The binder covers a surface of an ArsR family transcriptional regulator, from the Rhizobium/Agrobacterium group, where helices meet strands. The helices present a proline and a phenylalanine, the strands present several aliphatic side chains, and both carry charged residues. The binder is a 122-residue nanobody (VHH).

Target sequence: MNSIAVDYEKLTREKARLVILQELAKQTNESLSSPFFDGALRLSAIYQDLPWVNQQIEYLRNLSAVKVLDVDEDVKIATLTDHGKRHLDREITIQGVQRPRRPGI

Starting binder sequence: EVQLVESGGGLVQPGRSLTLSCAASGFTSSFIIQGWYRQAPGKQRELVAAIQGDLIFLADSVKGRFTISRDNAKNSIYLQMNSLRPEDTALYYCALFRLRIRGGEPEVYKYWGQGTQVTVSS

The two are predicted to dock like this:
Amino acid sequence: MNSIAVDYEKLTREKARLVILQELAKQTNESLSSPFFDGALRLSAIYQDLPWVNQQIEYLRNLSAVKVLDVDEDVKIATLTDHGKRHLDREITIQGVQRPRRPGI
Amino acid sequence: EVQLVESGGGLVQPGRSLTLSCAASGFTSSFIIQGWYRQAPGKQRELVAAIQGDLIFLADSVKGRFTISRDNAKNSIYLQMNSLRPEDTALYYCALFRLRIRGGEPEVYKYWGQGTQVTVSS
């Protein structure tokens, strides 16, 4: 144990969580159903299934970056909160979420 | 009151095509998700396809064979099913989810059709 190695899975999760917040910010009502994050995630070279995406949404819910409505076993609706927006604006740092390069974009 | 009416199911041979349609009435909203679920006997209901605005989702099991579309003038969605296989046999349900945000709190209202049977058998 105790070898120090880059945890690429952790970095991928942190990047996905940022992409999710960024996609929500683009929506008129700042809400999006979980199947529809796939396009943006693939553009960021993240190729993961819906259950994996739902896990990232739950992580963001637990840190109050989004609110979540559970539609069924497969579909969650995420809504961006003011706390999540502050992370995107670089006003705060939410643990486990990649830092945006520029505020609010 | 929201109502969903499916049509287009039936018995077909493997490799053939069917188009399912779902006409929705009783609402006007820009914040809706519409989709198709299916349930085979003894199995859990699964999401097959969904549409929200211009965004489309297709389950991996049907990519390349099924497509989903919406006709806003008819307030209808369609599931085009090509290259049907016996494992596509199921009761297909149209679903509509309306998102409403009240005082910063999101709420979802769920509506389901009665289902239309698709049977793929030689």

Numbering is sequential along each chain and follows no antibody scheme. All structures and binding effects are computed predictions, with no experimental measurement. Each mutant is built on the current lead, initially the starting binder.

## Mutant 1: K110L

In CDR3, K110 lies against target V71 and hydrogen-bonds to its backbone. Introduced into the binder, K110L lowers predicted affinity and is dropped. The mutant cannot be placed reliably, but leucine's inability to make that hydrogen bond is a plausible cause.

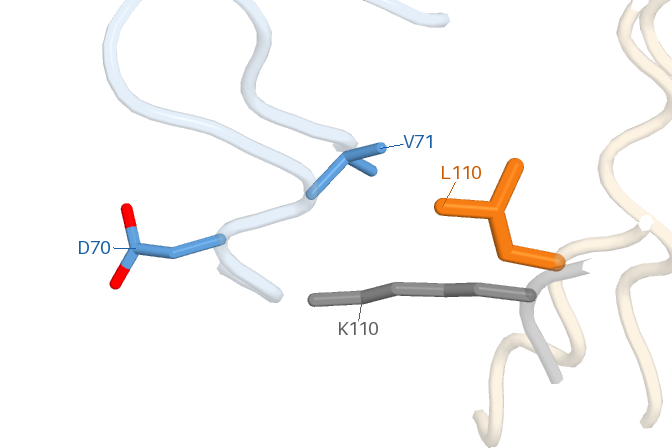
K110L beside target D70 and V71, with the old side chain gray, the new one orange and target residues blue. Here and below, any dashes link polar atoms that lie close in one sampled model; the discussion ignores those that don't recur across predictions.

## Mutant 2: E105D

E105 in CDR3 forms a salt bridge with target K67. E105D leaves predicted affinity about as it is, and the current lead stands. Aspartate keeps the bridge, suggesting that either length of acidic side chain can reach.

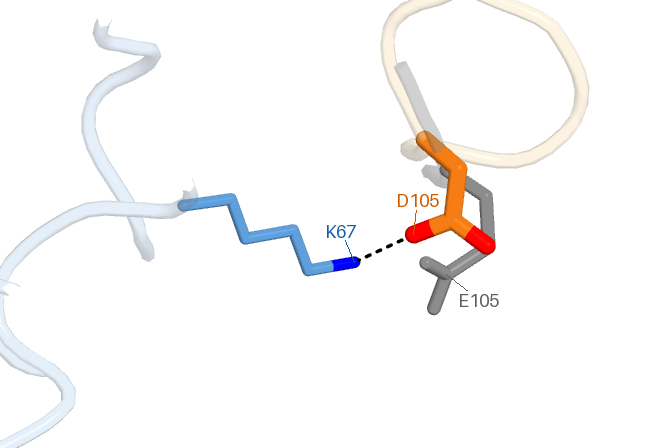
E105D beside target K67.

## Mutant 3: E107D

E107 in CDR3 only grazes target L69. The E107D mutant parallels the current lead in predicted binding and is not kept. D107 has no stable contact. Binder I33 gains target S33 and I77, and binder D60 pairs with target R42, while CDR3 loses its bonds to target K67 and the contact of its L99 with target I77. These shifts may cancel.

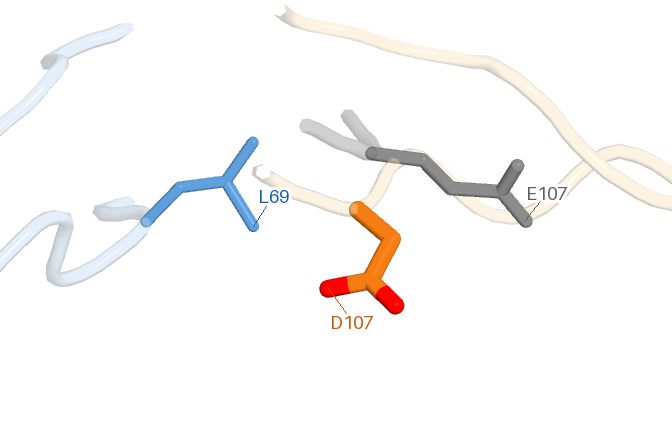
E107D near target L69.

## Mutant 4: G104W+E107I

In CDR3, G104 makes a backbone hydrogen bond to target K67, and E107 brushes target L69. Together, G104W+E107I gives a roughly conserved predicted affinity and is not adopted. Neither new side chain finds much to touch. Binder F57 gains target L50, but the E105 salt bridge disappears and binder V108 leaves target I77. The added hydrophobic surface appears largely unused.

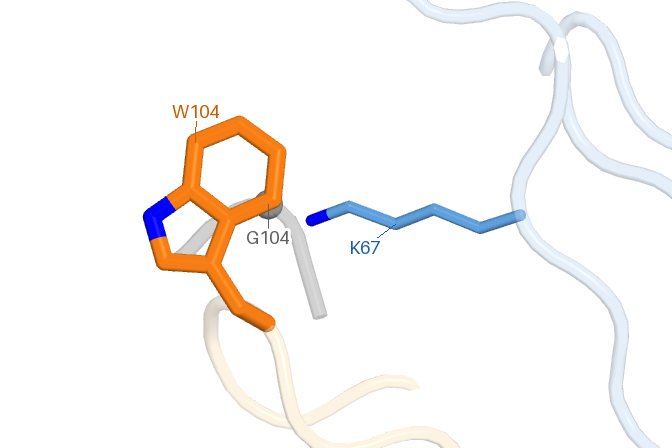
G104W next to target K67.

## Mutant 5: A50V

A50 in CDR2 rests on F36 of a target helix. A50V has little effect on modelled affinity, so alanine stays. Valine touches both target P35 and F36, and binder I33 gains target I77, while the G104 hydrogen bond is lost. The site seems to accept modest extra bulk without rewarding it.

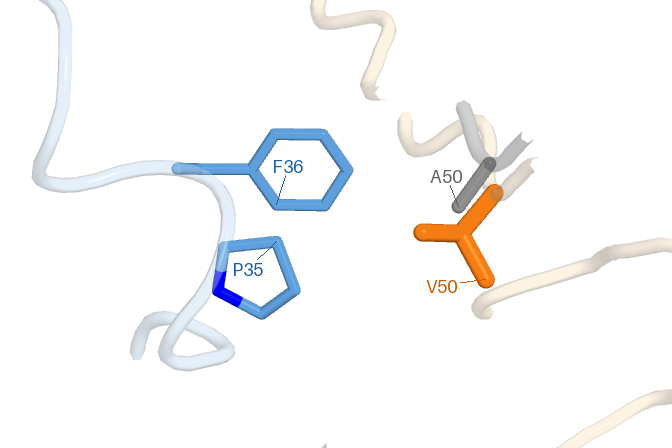
A50V with target P35 and F36.

## Mutant 6: L99Q

L99 in CDR3 packs against I77 on a target strand. The L99Q mutant outperforms the current lead in predicted binding and replaces it. Glutamine only skims target L69 and I77. Framework L47 gains target D74, whereas CDR3 loses both bonds to target K67 and binder V108 leaves target I77. These contacts do not readily explain the gain.

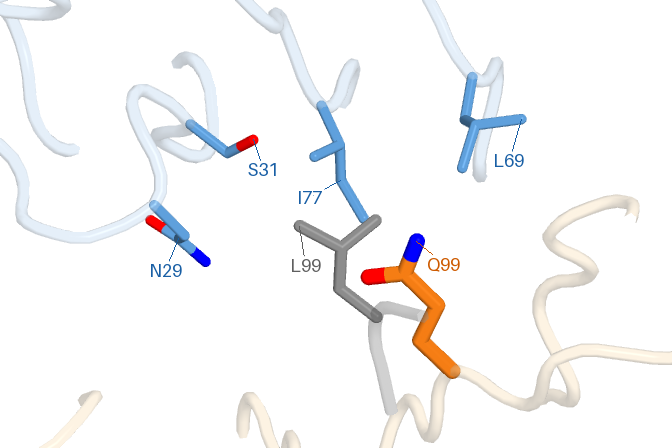
L99Q among target N29, S31, L69 and I77.

## Mutant 7: V108Y

V108 in CDR3 sits on target strand residues L69 and V71. Introducing V108Y severely compromises predicted affinity, and valine is retained. No dependable binding pose emerges. Tyrosine is probably too large for the space between the loop and the strands.

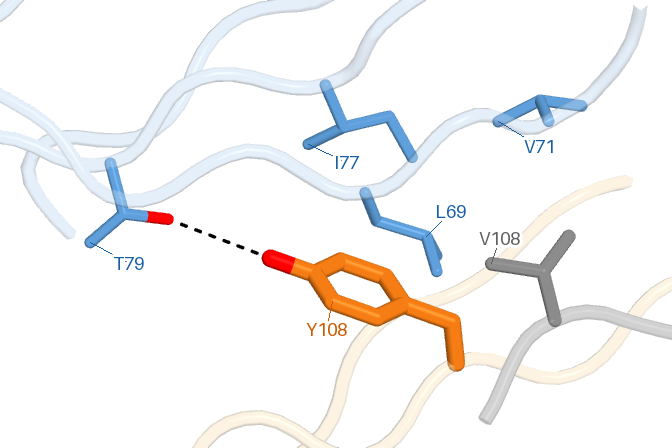
V108Y with target L69, V71, I77 and T79.

## Mutant 8: F57I

In the current lead, F57 of CDR2 covers target P35, F36 and L50. F57I greatly weakens predicted affinity and is rejected. The new contacts are uncertain, but a short, branched side chain may be unable to span this helical patch as a flat ring does.

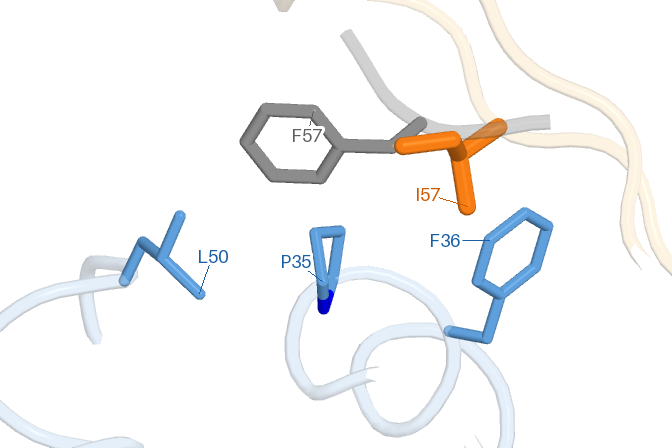
F57I facing target P35, F36 and L50.

## Mutant 9: V108F

V108F replaces the CDR3 valine that contacts target L69 and V71. This mutant falls far below the current lead in predicted binding and is discarded. Its position on the target is unresolved. Because phenylalanine and tyrosine both fare badly, ring bulk is a likelier cause than the tyrosine hydroxyl.

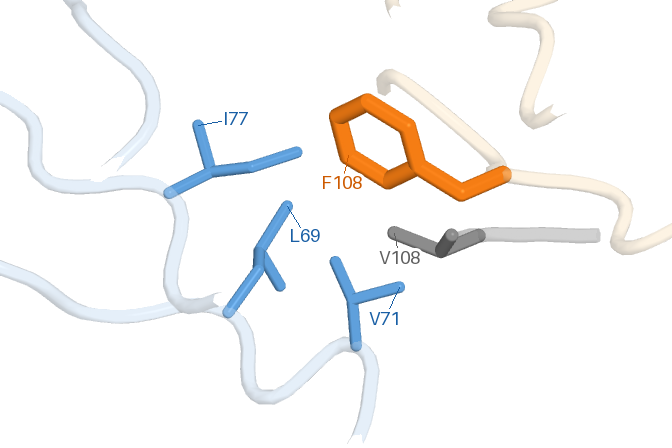
V108F laid onto the earlier design's pose, with target L69, V71 and I77.

## Mutant 10: F57M

F57M exchanges the CDR2 ring lying on target P35, F36 and L50. The change gives a reduced predicted affinity and is not carried forward. Methionine keeps the first two contacts but misses L50. Binder I33 and Q52 gain contacts around target S33, while binder L47 releases target D74. A flexible chain seems only a partial substitute for the ring.

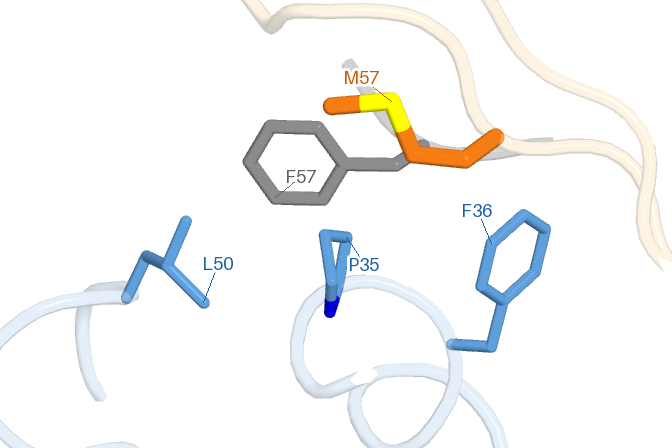
F57M beside target P35, F36 and L50.

## Mutant 11: Q52L+F97I

Q52 in CDR2 contacts target F36, and F97 in CDR3 contacts target V71. Q52L+F97I improves predicted affinity, and both changes join L99Q in the current lead. Each new residue keeps the same partner. Leucine may suit the nonpolar ring better than glutamine does, and isoleucine may fit the valine more closely, but neither change is tested alone.

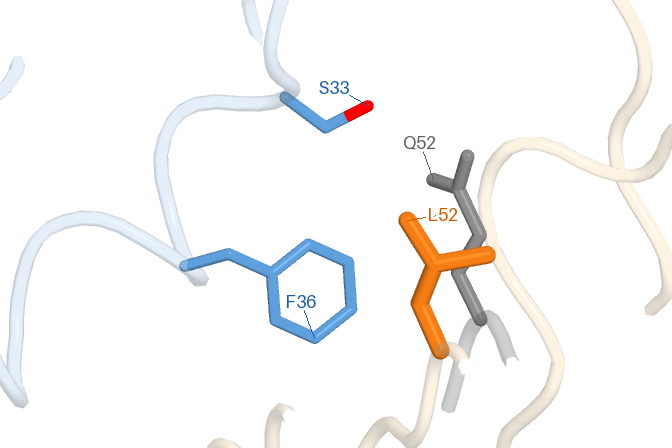
Q52L with target S33 and F36.

## Mutant 12: L52Y+F57R

In CDR2, L52 meets target F36, while F57 spans target P35, F36 and L50. The L52Y+F57R mutant underperforms the current lead by a wide margin in computed binding and is dropped. No reliable complex is obtained. Extra bulk at 52 or charge at 57 could disrupt the hydrophobic patch, and the two effects cannot be separated.

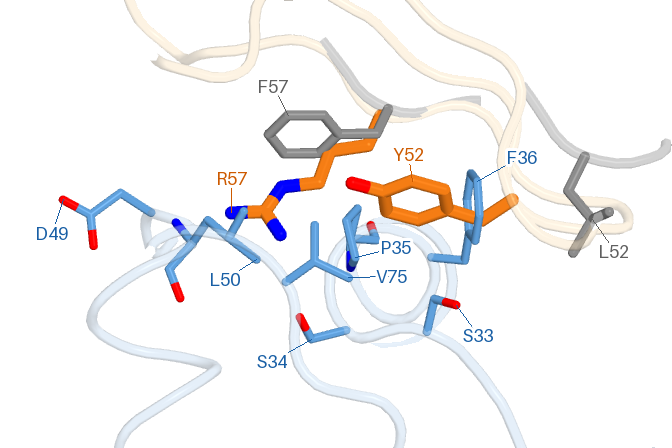
L52Y+F57R laid onto the earlier design's pose, with target residues including P35, F36, D49 and L50.

## Mutant 13: I51V+L55E

Within CDR2, I51 grazes target F36 and L55 packs against it. Introduced together, I51V+L55E compromises predicted affinity, and neither is kept. Both new residues make only marginal contact with the ring. Lost hydrophobic packing at 55 is the likelier cause, although I51V may contribute.

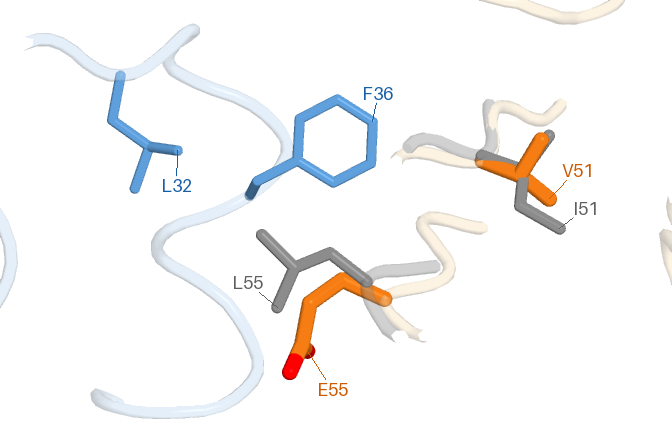
I51V+L55E near target L32 and F36.

## Mutant 14: I33M

I33 in CDR1 lies against target F36. I33M strengthens predicted affinity and enters the current lead. Methionine keeps that contact and also reaches target V75, while binder K110 gains a salt bridge with target D72. The longer, unbranched side chain probably helps by connecting the helical and strand surfaces.

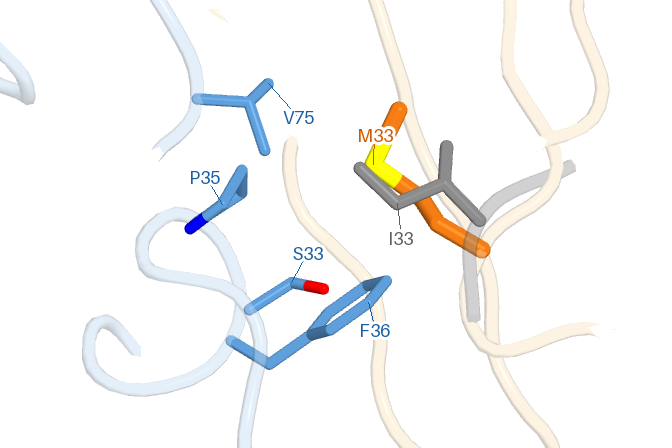
I33M among target S33, P35, F36 and V75.

## Mutant 15: E107T

E107 in CDR3 now has no persistent target contact. The E107T mutant matches the current lead in predicted binding and is not adopted. Threonine likewise finds no partner. As with aspartate and isoleucine earlier, the side chain here appears to matter little.

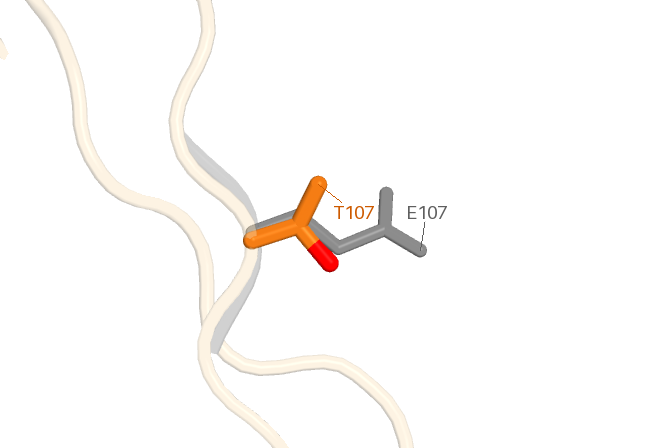
E107T, with no target residue close enough to be drawn.

## Mutant 16: F57M

F57M recurs in the updated lead, where the CDR2 ring contacts target P35 and L50. It again gives a lower predicted affinity, and phenylalanine stays. Methionine keeps both partners, and binder I32 gains a backbone hydrogen bond to target S33. Missing contacts therefore cannot explain both methionine results, and the ring's shape or rigidity may matter more.

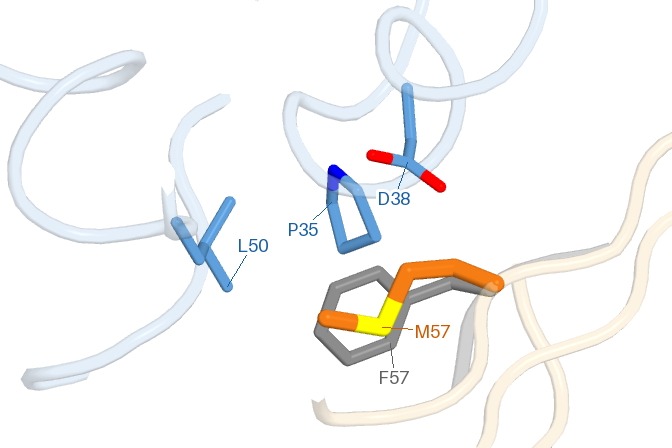
F57M with target P35, D38 and L50.

## Mutant 17: A50K+L52F

A50 and L52 of CDR2 both touch target F36. A50K+L52F sharply weakens predicted affinity and is rejected. The mutant's contacts cannot be assigned with confidence. Burying a lysine, crowding the target ring with phenylalanine, or both could be responsible.

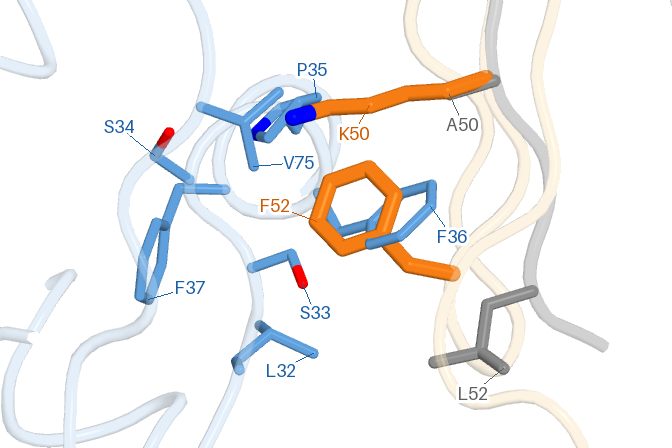
A50K+L52F laid onto the earlier design's pose, with target residues including P35, F36, F37 and V75.

## Mutant 18: L55F

L55 in CDR2 rests against target F36. The L55F mutant parallels the current lead in predicted binding, so leucine remains. Phenylalanine keeps that contact and adds target Q27 and L32, and binder F57 regains target F36. The broader contact brings no clear benefit, suggesting that leucine already supplies the useful packing.

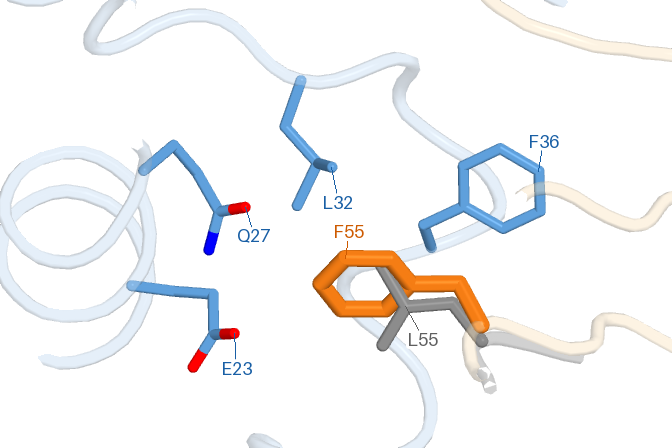
L55F among target E23, Q27, L32 and F36.

## Final design and target preferences

The best design overall is mutant 14, which carries I33M+Q52L+F97I+L99Q. It has a confidently modelled interface and is predicted to bind far better than the starting binder.

Final binder sequence: EVQLVESGGGLVQPGRSLTLSCAASGFTSSFIMQGWYRQAPGKQRELVAAILGDLIFLADSVKGRFTISRDNAKNSIYLQMNSLRPEDTALYYCALIRQRIRGGEPEVYKYWGQGTQVTVSS

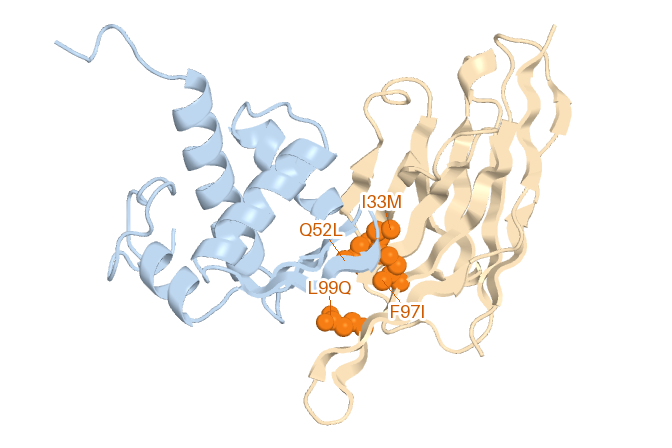
The final complex, with the target pale blue, the binder pale orange and side chains that differ from the start as orange spheres.

On the helical patch of target P35, F36 and L50, the predictions favor nonpolar binder residues of fitting size: phenylalanine at 57, alanine or valine at 50, and leucine or phenylalanine at 55. Methionine at 33 extends this packing to target V75. Leucine at 52 is favored jointly with isoleucine at 97.

On the strands, the predictions favor a compact valine at binder 108 against target L69, V71 and I77, and glutamine over leucine at 99, for unclear reasons. Polar contacts complete the modelled interface: binder K110 and Y37 engage target D72, binder L47 makes a backbone hydrogen bond to target D74, and binder K63 pairs with target D38. The changes tried at binder 104, 105 and 107 matter little.

The predictions disfavor aromatic rings at binder 108, leucine at 110, and isoleucine or methionine at 57. Charge at 50, 55 or 57 and aromatic bulk at 52 also appear unfavorable, although that evidence comes only from paired changes.